# Mutating a nanobody against an MqsR family toxin

The starting design is a 124-residue nanobody, modeled with its CDR2 and CDR3 against an acidic face of a type II toxin-antitoxin system MqsR family toxin from Planococcaceae. Structures and binding verdicts here all come from computation, with nothing measured.

Target: MEEDEKVVALNKFQMMIRSGKRYFVRRNRNGVSHIQQLADLGITNIEEAWEIILELEVGHCVGGPQYDWDDRSLGRVVWIYKVEVNEIITYIKLKDEELIRGCVCISFHEDQP

Starting nanobody: QVQLVESGGGLVQAGGSLRLSCAASRRTSVGLIIAWFRQAPGKEREFVAKITWNLGRTTYGDSVKGRFTISRDNAEYLVYLQMDSLKPEDTAVYYCAARSPVRSGNDESEFQYWGQGTQVTVSS

Co-folded model of the target and the binder:
């Protein structure tokens, strides 16, 4: 049951990404730009980040479903993944905004600064 | 689809040097991990060296450390294997291979794309 939910969520995210319904949040973290956060992982642009998300597997899921505190009333859920990217453990947080922005990538950075 | 083409193989005397090249297609939008493997007659395919394309990080098999150097030319989409102090034991077909940055390890089963191989023969 729980494993089925993880499979459904990941498939839904990846389908939304493939259809172009995707949005990458450009947020600084501890004074580090989103571009630099990706560059530290060897990722040169946001399109490469989406391609990495398309390669996630259910076994990479380490958290969720969780509600974003801002979206609780809308039933939107957040899922957290950890995966090696260029042999660096990487933290990825995705939010399901199917009816608006599609798959929203909230976080994509090295797991520990 | 990534296409890999090796070149630079040949016959060389022990103690000599040879440089292999791997041309990788520029159609992928995601940086890859590029590796060299080799297979001597009657042996299993062996990991030789790898490089992360975007970060330039390198890893070497124990049997070639200190003698072989992997490097890249981003502008030309080329990966090189510089082989110095060659030994007859280095005789093998050398393969260029590539895997997604999200796969792990040095096992051949983790590599998704393979070249056809180039023969290196080291005479005594």
């Amino acid at each position: 049951m729980e494993e089925d939910e993880k499979v459904v969520a990941l498939n839904k995210f990846q389908m939304m990404i493939r259809s172009g319904k995707r949005y990458f949040v450009r947020r600084n973290r501890n004074g580090v730009s989103h571009i630099q956060q990706l560059a530290d992982l060897g990722i040169t642009n946001i399109e490469e980040a989406w391609e990495i998300i398309l390669e996630l597997e259910v076994g990479h899921c380490v958290g969720g479903p969780q509600y974003d505190w801002d979206d609780r009333s809308l039933g939107r859920v957040v899922w957290i993944y950890k995966v090696e990217v260029n042999e660096i453990i990487t933290y990825i947080k995705l939010k399901d905004e199917e009816l608006i922005r599609g798959c929203v990538c909230i976080s994509f950075h090295e797991d520990q600064p | 689809q990534v296409q890999l083409v090796e070149s630079g193989g040949g016959l060389v005397q022990a103690g000599g040097s040879l440089r292999l090249s791997c041309a990788a297609s520029r159609r992928t939008s995601v940086g890859l991990i590029i590796a060299w493997f080799r297979q001597a007659p009657g042996k299993e395919r062996e990991f030789v060296a790898k490089i992360t394309w975007n970060l330039g990080r390198t890893t070497y098999g124990d049997s070639v450390k200190g003698r072989f150097t992997i490097s890249r030319d981003n502008a030309e989409y080329l990966v090189y294997l510089q082989m110095d102090s060659l030994k007859p034991e280095d005789t093998a077909v050398y393969y260029c291979a590539a895997r997604s940055p999200v796969r792990s390890g040095n096992d051949e089963s983790e590599f998704q794309y393979w070249g056809q191989g180039t023969q290196v023969t080291v005479s005594s």

Numbering is sequential along each chain, with no antibody scheme. In CDR2, N54 and L55 rest on the target around G42, and K50 forms a salt bridge with target E87. In CDR3, R99 also pairs with E87, P101 hydrogen-bonds backbone to backbone with target N86, and S100 and V102 meet the target helix carrying I52 and E55. Each mutant is built on, and compared with, the best design so far: the incumbent.

## CDR2 and the target's loops

Mutant 1 is L55->F + V102->A. The leucine sits against target L41 and G42, the valine against I52 and E55. The model suggests that the pair greatly loosens binding, and it yields no reliable pose. The ring may crowd one site, or alanine may underfill the other.

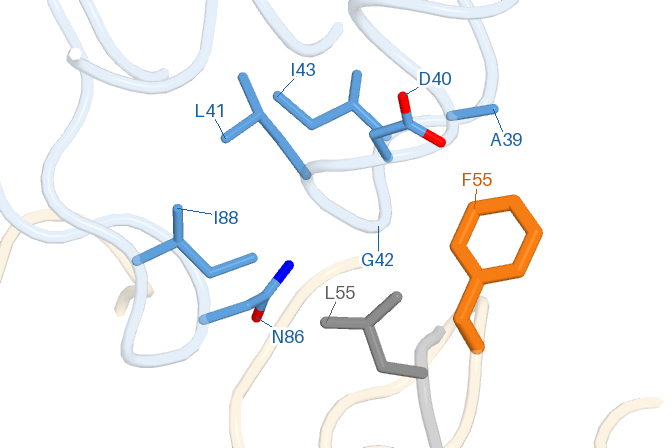
L55->F near target L41, G42 and N86, with the old side chain gray, the new one orange and target residues blue. Dashes in these pictures mark polar contacts in a single prediction; the text goes by what most predictions agree on, which may be fewer bonds.

Mutant 2 is T52->V, where the threonine only grazes target N86. This is likely a better binder, and it becomes the incumbent. Valine packs against N86, while binder R57 gains a hydrogen bond to that residue's backbone and a salt bridge to E87. Swapping a hydroxyl for a methyl keeps the shape and probably lets CDR2 settle closer.

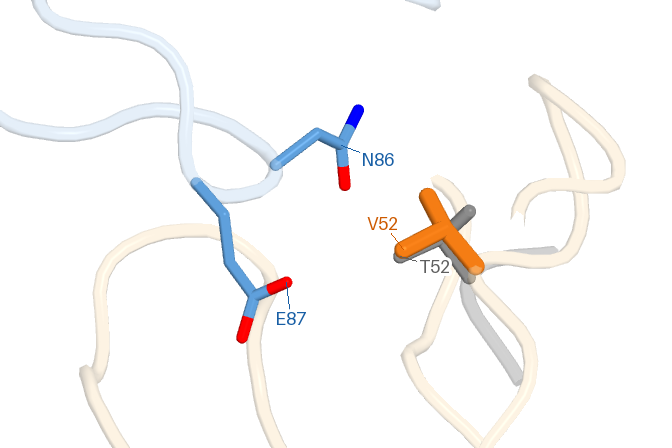
T52->V beside target N86 and E87.

Mutant 3 is N54->R + E110->Q. N54 lies on target G42 and hydrogen-bonds to its backbone; E110 has no lasting contact. With both mutations, the complex is predicted to be more stable, so both carry forward. Arginine keeps the G42 contacts and reaches target T44 and E48, forming a salt bridge with the latter. Binder V52 now touches E87, although R57 loses its bridge there. The new charge pair is a plausible cause, but Q110, still out of contact, also removes a negative charge.

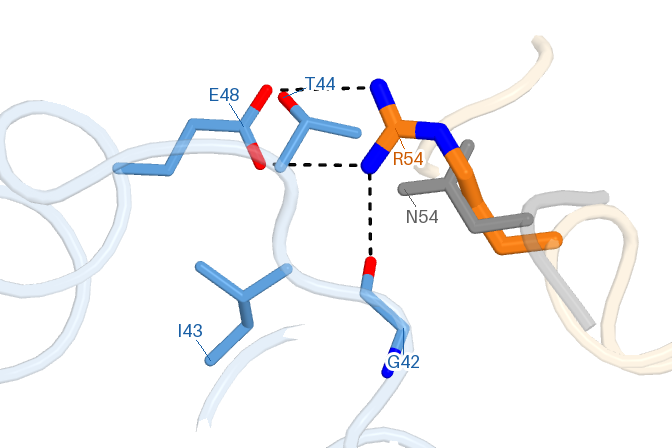
N54->R with target G42, T44 and E48.

Mutant 4 is R57->K + N106->D. R57 now merely brushes target N86, E87 and I88, and N106 has no regular partner. Predicted affinity stays about level, so the incumbent remains. Lysine only skims E87, and the aspartate lands near that same acid, apparently at little net cost.

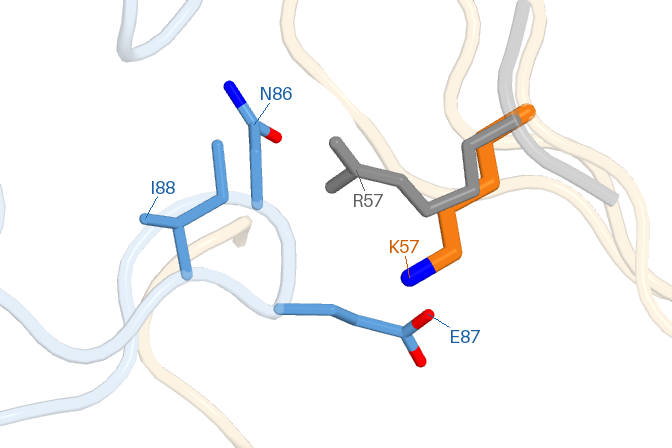
R57->K near target N86, E87 and I88.

Mutant 5 is L55->R + R57->Q, replacing the leucine on target L41 and G42 and the loosely engaged arginine. The modeled complex points to looser binding. R55 moves over to target N86 and I88, Q57 hardly reaches E87, and binder R54 leaves T44. Position 55 may need a nonpolar side chain even on this acidic face, though the lost charge at 57 could contribute.

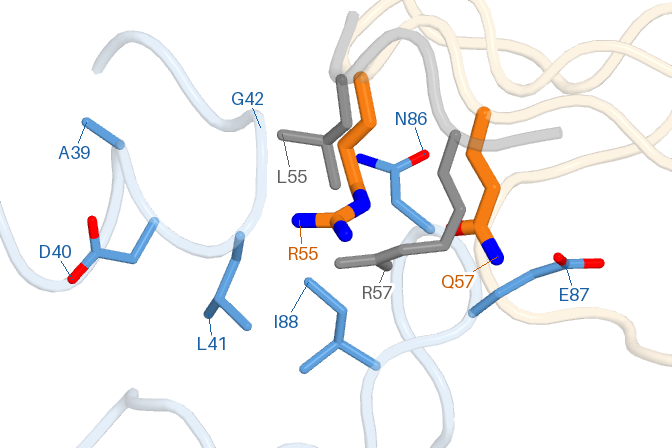
L55->R + R57->Q among target L41, G42, N86, E87 and I88.

## Around the rim of the interface

Mutant 6 is N106->D + D107->P, at two CDR3 positions without stable target contacts. It is likely on par with the incumbent and is not kept. D106 grazes target E57, and proline makes no contact. Binder R103 gains backbone hydrogen bonds with target H60 and E84, L55 trades L41 for I88, and R54 leaves T44, so gains and losses may cancel.

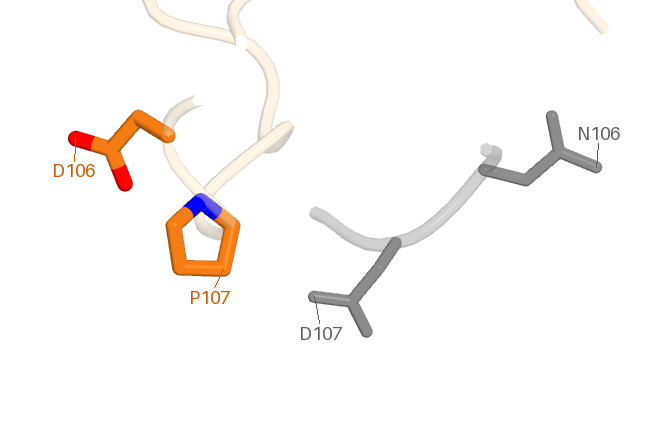
N106->D + D107->P, with the old binder laid onto the new pose and no target residue close enough to draw.

Mutant 7 is W53->L + D107->P; neither original residue holds the target. The complex is expected to be more stable, making this the incumbent. The new residues also stay clear, yet binder V30 now packs against target E48 and I52, and L55 against N86, while R54 loses T44. The effect looks indirect, perhaps through loop shape, and the contacts cannot say which mutation matters.

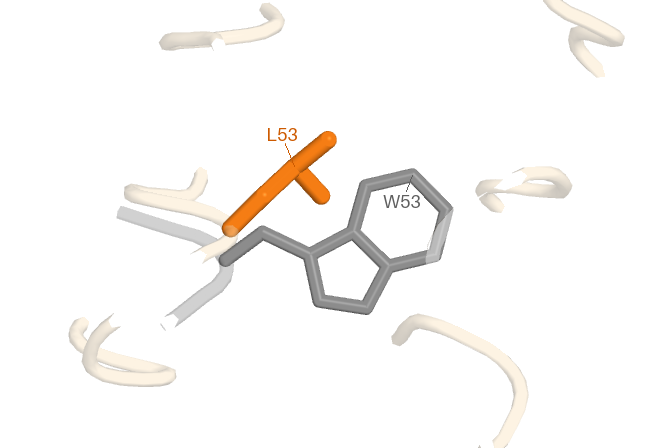
W53->L, with no target residue close enough to draw.

## CDR3 along target E55 and E57

Mutant 8 is R99->K + S100->G. R99 lightly touches target E84, and S100 hydrogen-bonds to E55. Computed affinity moves downward. Lysine just brushes E87 and glycine contacts nothing. Binder L55 and P101 lose their packing on N86, and S104 its hydrogen bond to E57. Removing the serine's anchor while adding flexibility could unsettle the loop, though K99 may share responsibility.

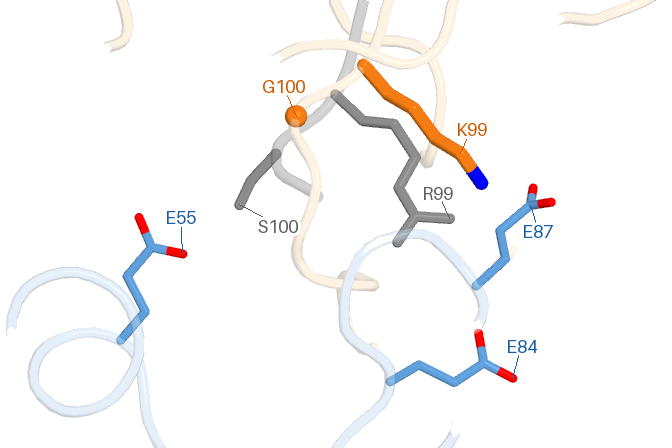
R99->K + S100->G with target E55, E84 and E87.

Mutant 9 is S100->A + S104->D, replacing serines that hydrogen-bond to target E55 and E57, respectively. The model suggests much looser binding. Alanine cannot make the E55 bond, and aspartate presses its negative charge against E57. Binder P101 and R103 also lose their backbone bonds to target N86 and E84. A missing anchor and charge repulsion probably combine to displace CDR3.

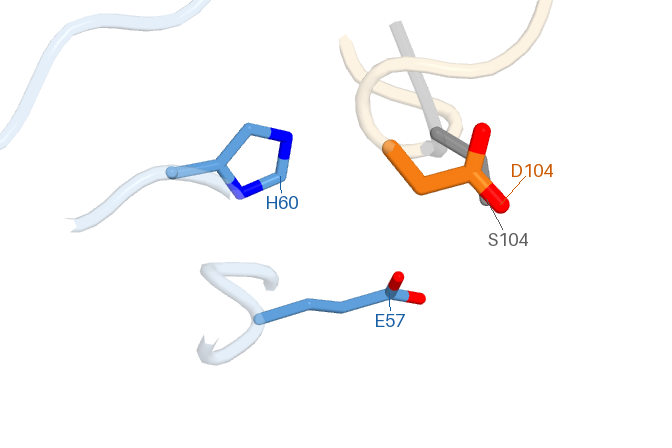
S104->D beside target E57 and H60.

Mutant 10 is S100->I alone, again at the partner of target E55. It is likely a far poorer binder, with no dependable pose. Like glycine and alanine, isoleucine lacks a hydroxyl, which suggests that this position needs its short hydrogen bond.

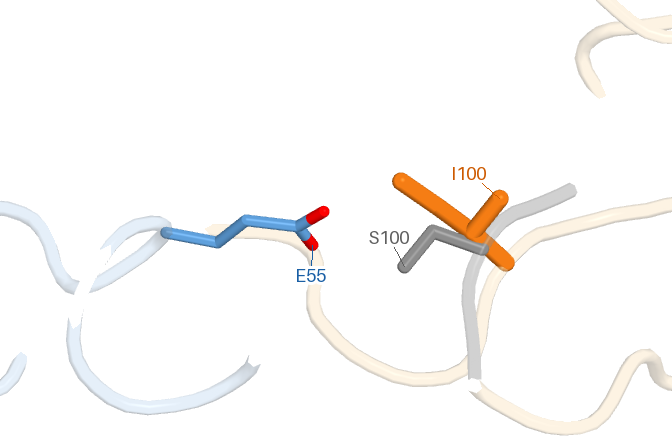
S100->I next to target E55.

## CDR2 between target G42 and E87

Mutant 11 is L55->Q. In the incumbent, this leucine lies against target G42, N86 and I88. The predicted complex is far less stable. Glutamine hydrogen-bonds to the target's D40 backbone and keeps N86, but gives up G42 and I88. Nonpolar packing between the two target loops seems worth more than the new bond.

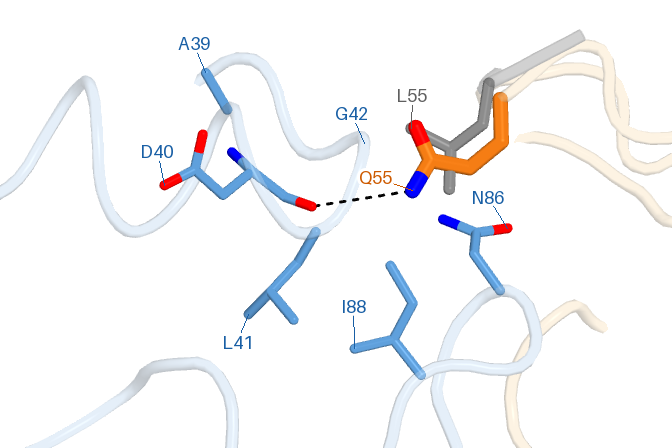
L55->Q among target D40, G42, N86 and I88.

Mutant 12 is I33->L + R54->W. I33 grazes target N86 and E87, while R54 holds G42 and pairs with E48. Predicted affinity falls steeply, and no trustworthy pose emerges. Tryptophan is bulky and cannot form the salt bridge, but reshaping position 33 might also matter.

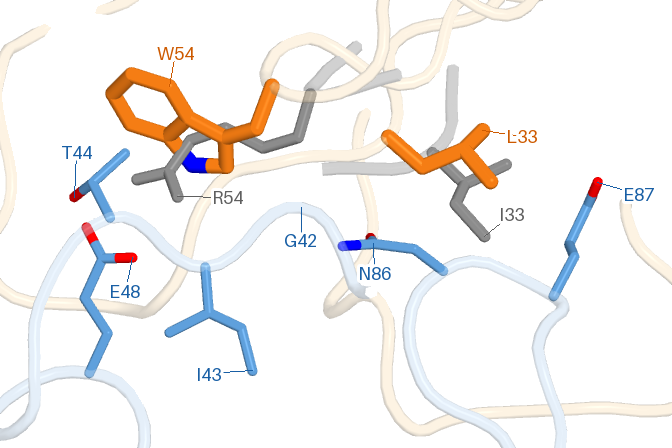
I33->L + R54->W with target G42, E48, N86 and E87.

Mutant 13 is R57->K + Q110->E. At this stage R57 hydrogen-bonds to the target's N86 backbone and pairs with E87; Q110 has no persistent contact. The model suggests tighter binding, and this mutant takes over as incumbent. Lysine keeps only the salt bridge, and the restored E110 stays out of contact. These contacts do not explain the gain, and the same lysine brought no net benefit in mutant 4.

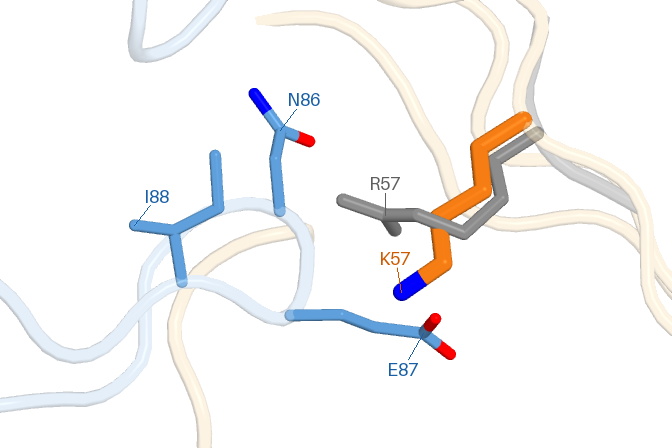
R57->K beside target N86, E87 and I88.

Mutant 14 is V52->T + R54->N, restoring the starting residues. V52 packs against target N86 and E87, and R54 spans G42 and E48. The result is likely a much poorer binder. Threonine only grazes N86, and asparagine keeps G42 but offers E48 just a hydrogen bond. Binder L55 loses I88, and P101 its N86 packing. Together with mutants 2 and 3, this suggests that snug packing and the charge pair help seat CDR2.

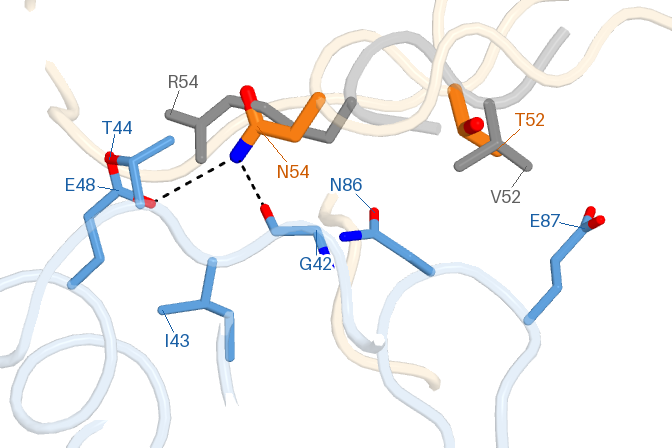
V52->T + R54->N with target G42, E48, N86 and E87.

## The target's E48 helix and E57 loop

Mutant 15 is S29->Y + S100->Y. S29, in CDR1, brushes target E48 and E51, and S100 bonds to E55. The complex is expected to be less stable. Y29 packs against E51 and E55 and hydrogen-bonds to the latter, while Y100 finds no partner. Binder R99 gains a bridge to E87, but V30 loses E48 and V102 loses E55. The new contacts apparently cannot make up for the missing serine at 100.

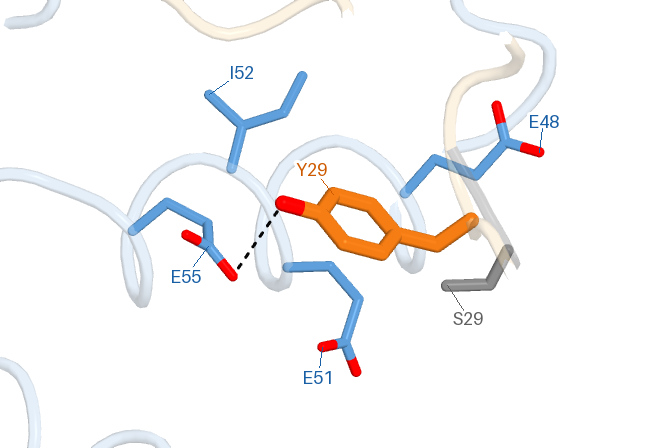
S29->Y along target E48, E51, I52 and E55.

Mutant 16 is S29->A + G105->L. S29 has only its light touch on target E48 and E51, and the G105 backbone hydrogen-bonds to E57. Modeled affinity hardly moves, so the incumbent stays. Alanine grazes the same acids, and leucine keeps the backbone bond while adding packing on target G59 and H60. Both positions seem tolerant, and extra contact need not bring a gain.

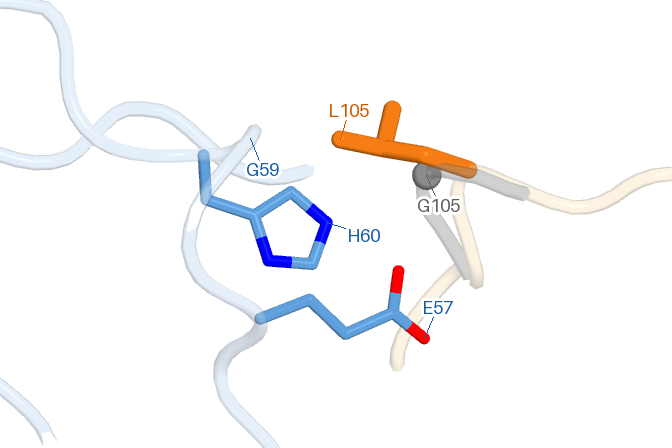
G105->L near target E57, G59 and H60.

Mutant 17 is R54->H + K57->R. R54 holds target G42 and E48, and K57 pairs with E87. The model suggests that binding loosens. Histidine retains G42 but loses the E48 bridge, arginine keeps E87 and regains the N86 backbone bond, and binder L55 slips off I88. Histidine's shorter, mostly neutral side chain is a plausible cause, although undoing K57 may count too.

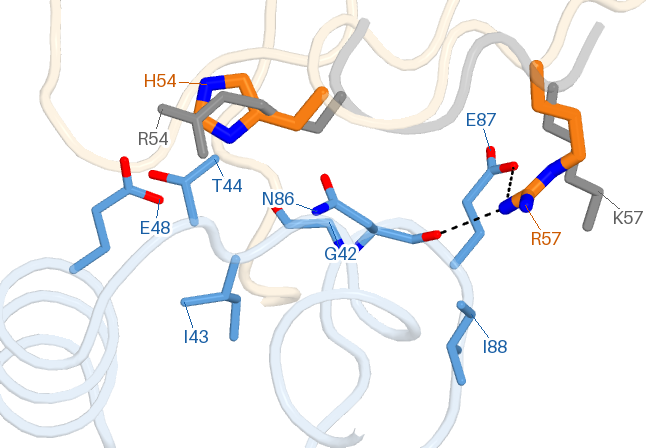
R54->H + K57->R with target G42, E48, N86 and E87.

Mutant 18 is V30->N + S104->A. The valine rests on target E48 and I52, and the serine hydrogen-bonds to E57. This is likely a poorer binder than the incumbent. Asparagine drops out of contact, and alanine only skims E57 and H60. Either the lost packing or the lost hydroxyl could account for it.

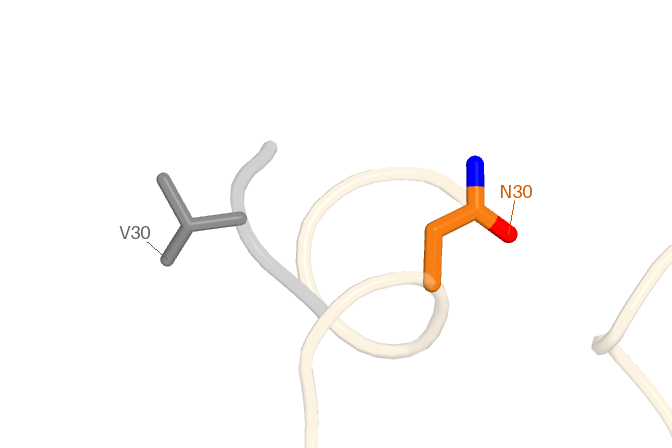
V30->N, with the old binder laid onto the new pose and no target residue close enough to draw.

## What this target wants

The best design overall is mutant 13, carrying T52->V + W53->L + N54->R + R57->K + D107->P, with position 110 back at glutamate. It has a confidently modeled interface and is predicted to bind far better than the start.

Final nanobody: QVQLVESGGGLVQAGGSLRLSCAASRRTSVGLIIAWFRQAPGKEREFVAKIVLRLGKTTYGDSVKGRFTISRDNAEYLVYLQMDSLKPEDTAVYYCAARSPVRSGNPESEFQYWGQGTQVTVSS

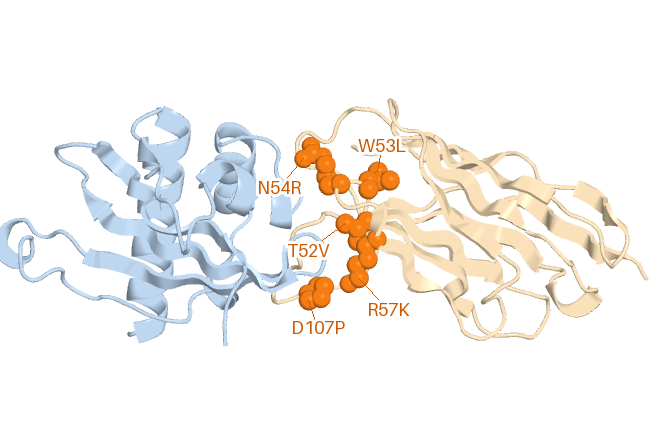
The whole final complex, target pale blue and binder pale orange, with side chains that differ from the start as orange spheres.

The predictions favor positive charges placed to meet the target's glutamates: binder R54 at E48, K50 and K57 at E87, and R99 and R103 at E84. They favor compact aliphatic residues for packing, with V52 on target N86 and E87, L55 between G42 and I88, and V30 and V102 on I52. In CDR3, they favor serines at 100 and 104 to bond with target E55 and E57, supported by backbone hydrogen bonds from P101, R103 and G105.

The clearest things to avoid, each tested alone, are glutamine at 55 and isoleucine at 100; every other replacement at those positions also appears in a mutant predicted to be weaker. Paired mutations further argue against giving up arginine at 54 or placing an acid at 104, beside target E57.